Biochemist: What is the target, and where does the binder sit?

Structural biologist: It is the RNA polymerase beta-subunit from Treponema primitia, possibly just one domain. The site is mostly helical, mixing hydrophobic and acidic side chains. Every structure and binding outcome here comes from computer prediction rather than measurement.

Biochemist: The target sequence is: MNDSVYKSHGYEGRDEYLENLADDYGVDSMIINAIAEMLGPDEDFDGLLSDLEDFEYFGLLDDFRKKGEAVNGN

The starting 80-residue minibinder is: QSILELFLAAAQNPELRKEKLRELRKYDVDELIKAVSPTVSEKVAKYVKYKAEQYKEHKQPIRRLIKYLFAAVAIDYLSQ

In silico complex, binder last:
């Protein structure tokens, strides 16, 4: 069930799923991994998704954004 | 053991996480929020109060709220 749930969503496993979430939000994968670890794998397709939406709304992800540009390395 | 110390111990010690988070279930929502809100940034404090309101309205298990607070405290720490 756990591995099959990631494959049913097109991922090889949990690590790839979480890296994709990090890419979706434009943040360092370390932050997504930390949140997912704190919530536990039971929440990967439930509470993790809603919590990331809440974190985005409240600006809690702002300090962890990756830059999409190469200009001056900011 | 204070509420904040339990959250931090759970964050820093995965082997103790289950035990420490279970101990936090002894407290009610208001006690948990009062302990956490003054120790985090204004943004995180607003998030924490929002989640507490959601849990009261939906009557969800306190253990889920504890996990959300756990993640928020960890993210606040990492932002510094």
């Amino acid at each position: 069930m756990n591995d099959s749930v990631y494959k049913s969503h097109g991922y090889e496993g949990r690590d790839e799923y979480l890296e994709n979430l990090a890419d979706d939000y434009g943040v360092d994968s370390m932050i997504i991994n930390a949140i997912a670890e704190m919530l536990g794998p039971d929440e990967d397709f439930d509470g993790l998704l809603s919590d990331l939406e809440d974190f985005e709304y409240f600006g809690l992800l702002d300090d962890f954004r990756k830059k999409g540009e190469a200009v001056n390395g900011n | 053991q204070s509420i904040l110390e339990l959250f931090l111990a759970a964050a820093q010690n995965p082997e103790l996480r289950k035990e420490k988070l279970r101990e936090l279930r002894k407290y009610d929502v208001d006690e948990l929020i009062k302990a956490v809100s003054p120790t985090v940034s204004e943004k995180v404090a607003k998030y924490v109060k929002y989640k507490a309101e959601q849990y009261k309205e939906h009557k969800q298990p306190i253990r889920r709220l504890i996990k959300y607070l756990f993640a928020a405290v960890a993210i606040d720490y990492l932002s510094q």

Does mutating the binder's Lys67 to Val leave binding unchanged?

Structural biologist: No, predicted binding drops sharply. Lys67, in helix 5, lies against the target's Leu39, hydrogen-bonds to its backbone and forms a salt bridge with Glu43. Valine keeps only the nonpolar contact, so losing the long, charged side chain probably explains the drop.

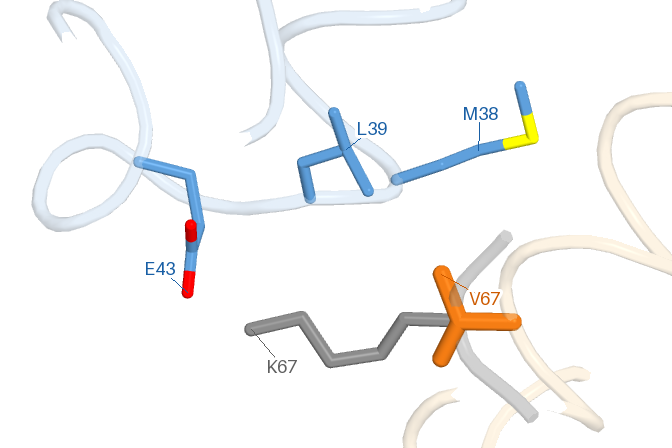
The binder's Lys67 to Val, with the old side chain gray, the new one orange, and target residues Met38, Leu39 and Glu43 blue. Only one of the repeated predictions is pictured each time, with dashes for its possible hydrogen bonds; the text counts only contacts that most of the models share.

Biochemist: Gain, loss or no change from Ser79 to Ala?

Structural biologist: No real change is predicted. Near the end of helix 5, either residue touches the target's Asp63 and Phe64, so the hydroxyl seems dispensable. Serine stays.

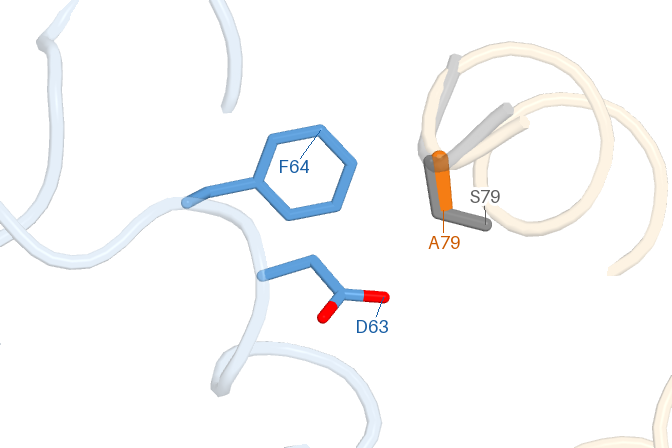
Ser79 to Ala, with the target's Asp63 and Phe64.

Biochemist: How would binding shift if the binder took on Tyr68 to Met?

Structural biologist: The prediction is that it would weaken. Tyr68, in helix 5, spans the target's Leu39 and Asp51, while methionine reaches only Asp51. The binder's Tyr47 also loses its hydrogen bond to Asp51, suggesting that the ring at 68 supports nearby interactions.

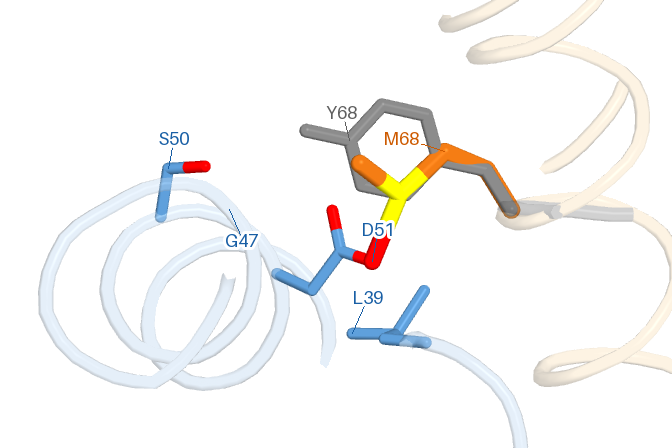
Tyr68 to Met, with the target's Leu39, Gly47, Ser50 and Asp51.

Biochemist: Describe the change in predicted affinity from Phe70 to Met.

Structural biologist: Predicted affinity rises, making this mutant the running best. Both side chains meet the target's Met38 from helix 5, but now the binder's Arg17 also reaches Met38, and its Ala71 meets the target's Ile35. Flexible methionine may let the surfaces settle together, although the binder's Lys67 loses its salt bridge.

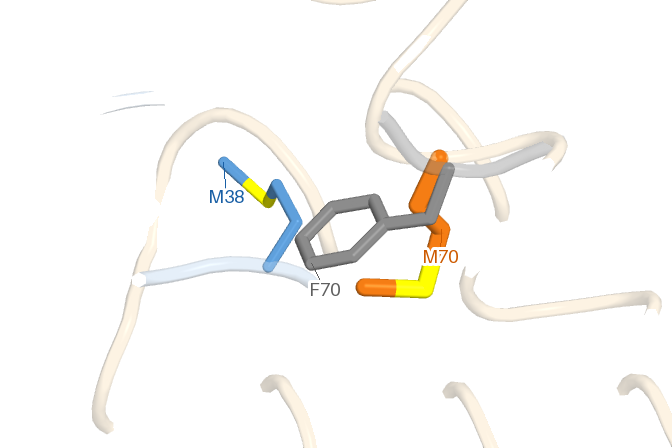
Phe70 to Met, with the target's Met38.

Biochemist: With Met70 carried forward, does Tyr68 to Asn hurt binding?

Structural biologist: Yes, it is predicted to hurt. Tyrosine here covers the target's Leu39, Gly47 and Asp51, whereas short, polar asparagine only grazes Leu39 and Asp51. As with methionine, the binder's Tyr47 loses its hydrogen bond, again suggesting that the large ring matters.

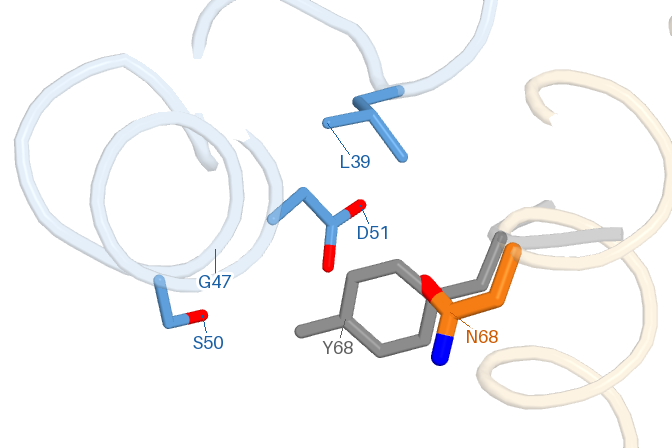
Tyr68 to Asn, with the target's Leu39, Gly47, Ser50 and Asp51.

Biochemist: Can Met70 to Tyr be regarded as beneficial for engaging the target?

Structural biologist: No, it is predicted to be detrimental. Tyrosine still meets the target's Met38, but the binder's Arg17 and Ala71 lose the contacts that came with methionine. Like phenylalanine, it may be too rigid and bulky here.

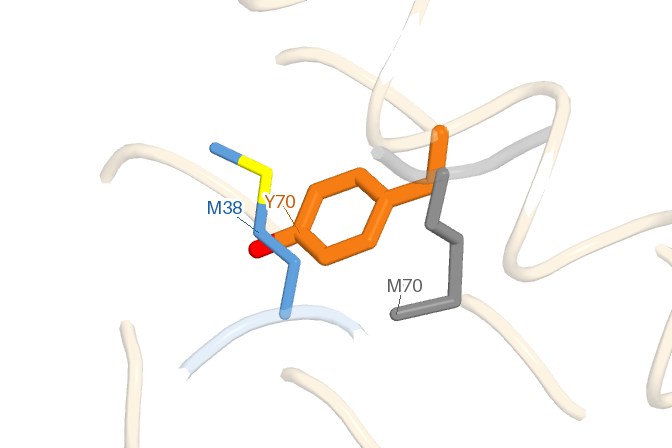
Met70 to Tyr, with the target's Met38.

Biochemist: Does Arg64 to Lys leave binding unchanged?

Structural biologist: Yes, predicted binding is about the same. Either residue forms salt bridges from helix 5 to the target's Glu43 and Asp46, so a long, positive side chain seems sufficient. Arginine stays.

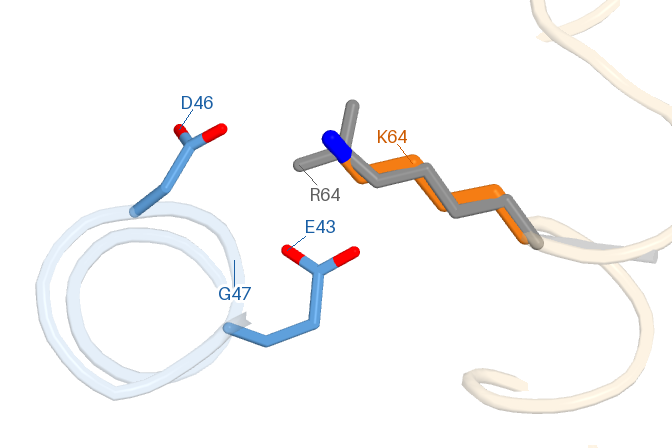
Arg64 to Lys, with the target's Glu43, Asp46 and Gly47.

Biochemist: Gain, loss or no change from Lys43 to Gln?

Structural biologist: Essentially no predicted change. The binder's Lys43, in helix 4, touches the target's Gly59 and pairs with Asp62. Glutamine instead hydrogen-bonds to the backbone of the target's Phe58, which may compensate. Lysine is kept.

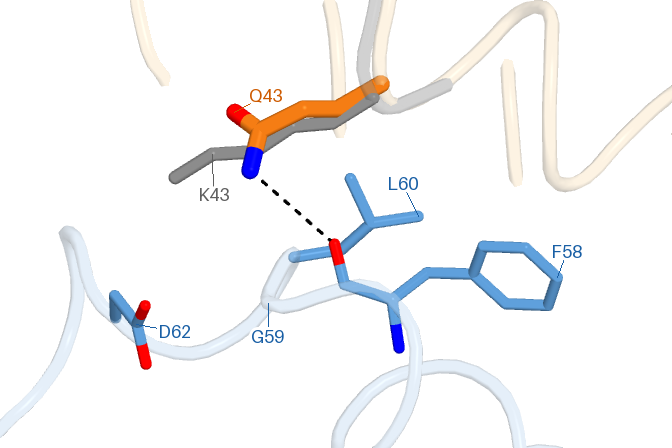
Lys43 to Gln, with the target's Phe58, Gly59, Leu60 and Asp62.

Biochemist: How would binding shift with the binder's Gln54 to His?

Structural biologist: It would probably not shift. This helix 4 glutamine only brushes the target's Asp54, and histidine makes no lasting contact, so little seems to be at stake. Glutamine remains.

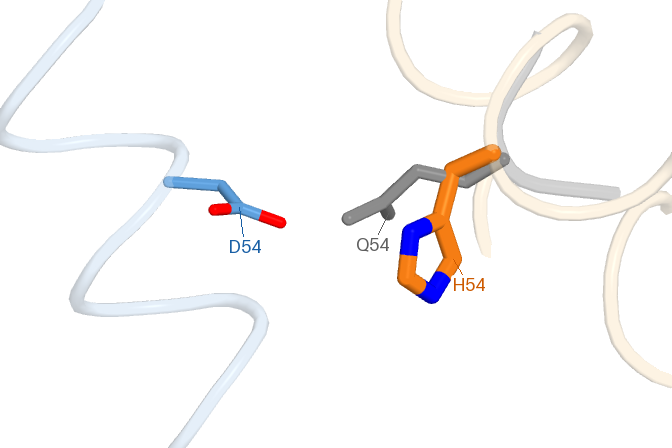
The binder's Gln54 to His, with the target's Asp54.

Biochemist: What happens to predicted affinity with Ser79 to Ala, now alongside Met70?

Structural biologist: Predicted affinity holds steady. Alanine keeps the target's Phe64 and lets go of Asp63, apparently at little cost. Serine stays again.

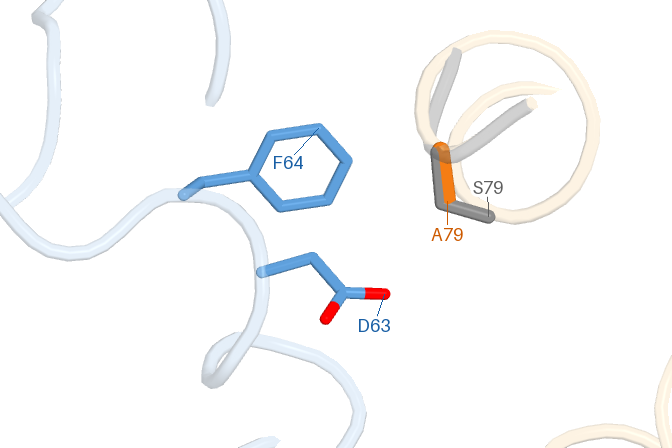
Ser79 to Ala in the Met70 design, with the target's Asp63 and Phe64.

Biochemist: Does Lys67 to Gly hurt binding?

Structural biologist: Yes, predicted binding suffers. Glycine gives up the backbone hydrogen bond to the target's Leu39 and only skims Leu39 and Met38. Lysine has no salt bridge in this running best, so its value probably goes beyond charge pairing. Glycine also tends to destabilize helices.

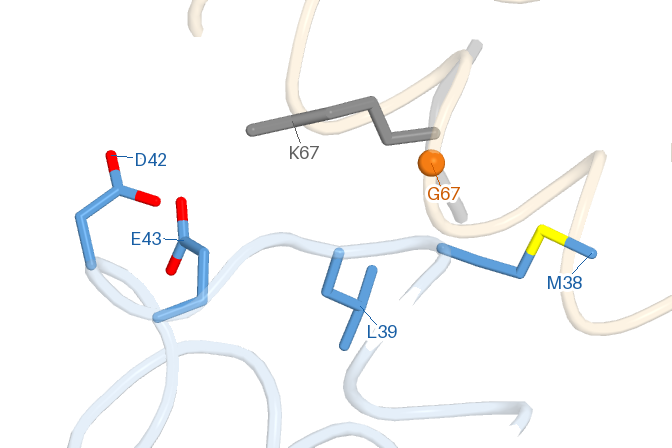
Lys67 to Gly, with the target's Met38, Leu39, Asp42 and Glu43.

Biochemist: Is the binder's Lys51 to Gln beneficial?

Structural biologist: Yes, it is predicted to be, and this mutant becomes the running best. In helix 4, a salt bridge to the target's Asp54 becomes a hydrogen bond. The binder's Lys67 regains its bridge to the target's Glu43, and its Tyr68 hydrogen-bonds to the backbone of the target's Gly47. Those gains may outweigh contacts lost by the binder's Arg17 and Ala71.

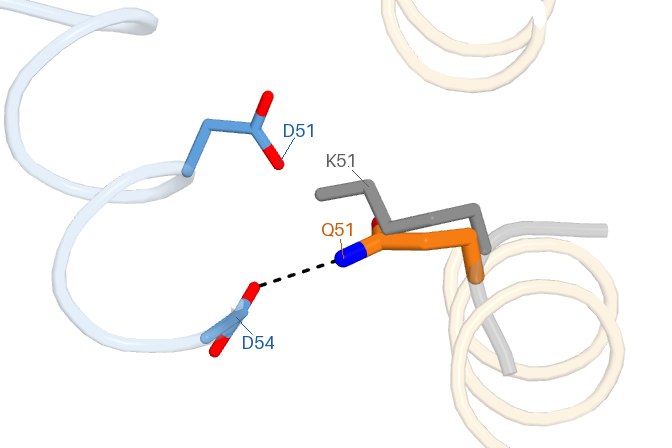
The binder's Lys51 to Gln, with the target's Asp51 and Asp54.

Biochemist: With Met70 and Gln51 in place, does Tyr50 to Ala leave binding unchanged?

Structural biologist: No, predicted binding goes down. Tyr50, in helix 4, rests against the target's Phe58. Alanine still touches that ring but offers much less surface, and the binder's Tyr68 loses its backbone hydrogen bond.

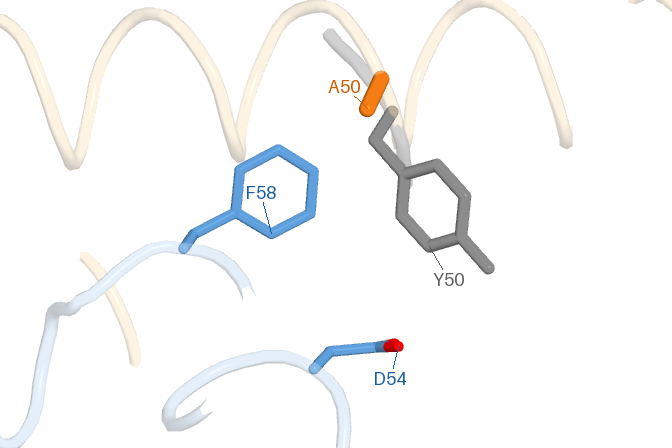
Tyr50 to Ala, with the target's Asp54 and Phe58.

Biochemist: Gain, loss or no change from Tyr50 to His?

Structural biologist: A predicted loss. Histidine also meets the target's Phe58, and the same Tyr68 bond disappears. A smaller, more polar ring is apparently no substitute.

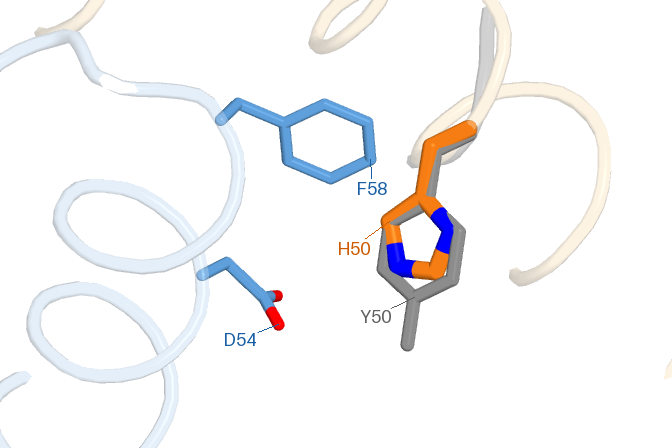
Tyr50 to His, with the target's Asp54 and Phe58.

Biochemist: How would binding shift with Tyr50 to Ser?

Structural biologist: It is expected to weaken. Contact with the target's Phe58 persists, and the Tyr68 bond goes again. Tyrosine's broad face may hold the binder in register, though the contacts don't show how.

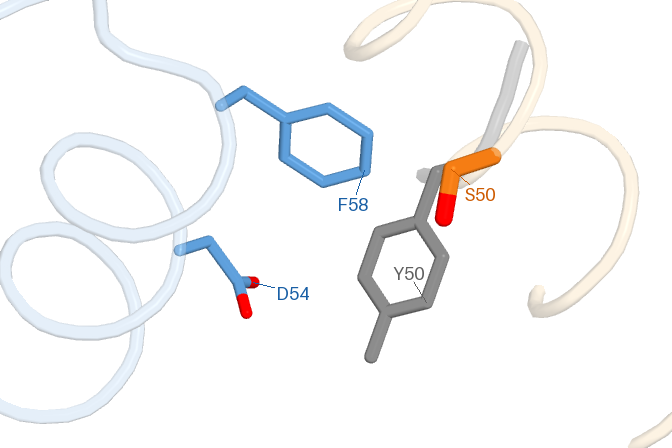
Tyr50 to Ser, with the target's Asp54 and Phe58.

Biochemist: Describe the change in predicted affinity from Lys67 to His.

Structural biologist: Predicted affinity falls steeply. Lysine's links to the target's Leu39 and Glu43 vanish, and histidine finds no stable partner. The binder's Arg64 also loses its salt bridges, and its Tyr47 its hydrogen bond. Like valine and glycine, histidine probably lacks the necessary reach and charge.

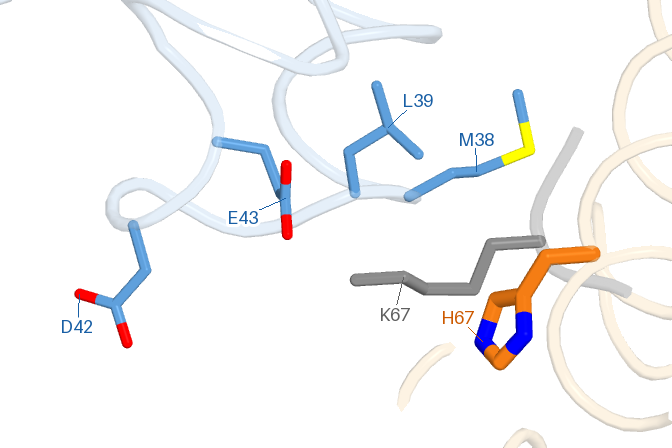
Lys67 to His, with the target's Met38, Leu39, Asp42 and Glu43.

Biochemist: Does Ala74 to Phe hurt binding?

Structural biologist: No, predicted binding is essentially unchanged. Either residue touches the target's Met38 from helix 5. The binder's Tyr50 gains contact with the target's Asp54, while its Lys67 loses the salt bridge, perhaps an even trade. Alanine stays.

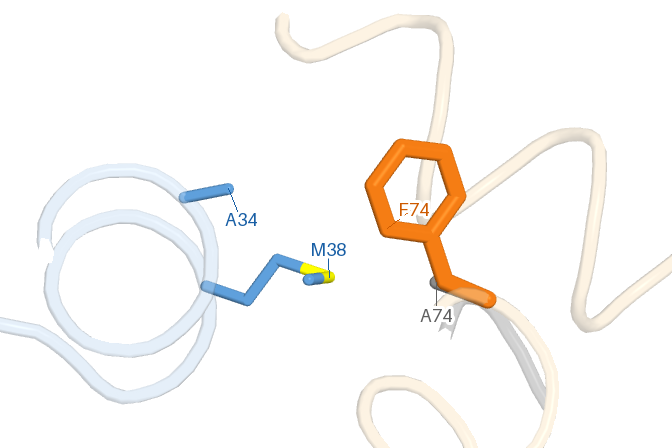
Ala74 to Phe, with the target's Ala34 and Met38.

Biochemist: Which design comes out best overall?

Structural biologist: The one carrying Phe70 to Met and Lys51 to Gln. It is predicted to bind far better than the start, with a confidently modelled interface.

Its sequence is: QSILELFLAAAQNPELRKEKLRELRKYDVDELIKAVSPTVSEKVAKYVKYQAEQYKEHKQPIRRLIKYLMAAVAIDYLSQ

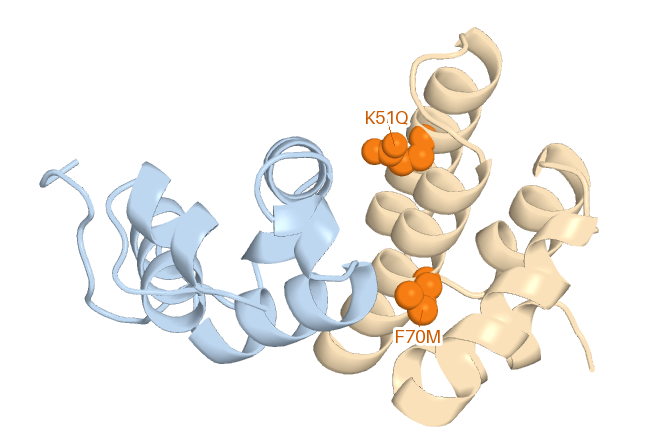
The final complex, with the target pale blue, the binder pale orange, and side chains that differ from the start as orange spheres.

Biochemist: So what does this target want from a binder?

Structural biologist: The predictions favor an interface carried by helices 4 and 5. Keep lysine at binder position 67 for the target's Leu39 backbone and Glu43, tyrosine at 68 over Leu39, Gly47 and Asp51, and tyrosine at 50 against Phe58. They favor flexible methionine at 70 beside the target's Met38, and neutral glutamine at 51 facing Asp54.

The binder's Tyr47, Ile75 and Leu78 cover hydrophobic target residues, including Phe55, Leu60 and Phe64, though no mutant tests them. Binder position 64 accepts either arginine or lysine, and 43, 54, 74 and 79 tolerate the mutations tried. The predictions argue against shortening Lys67, replacing Tyr50 or Tyr68 with smaller residues, or putting an aromatic ring at 70.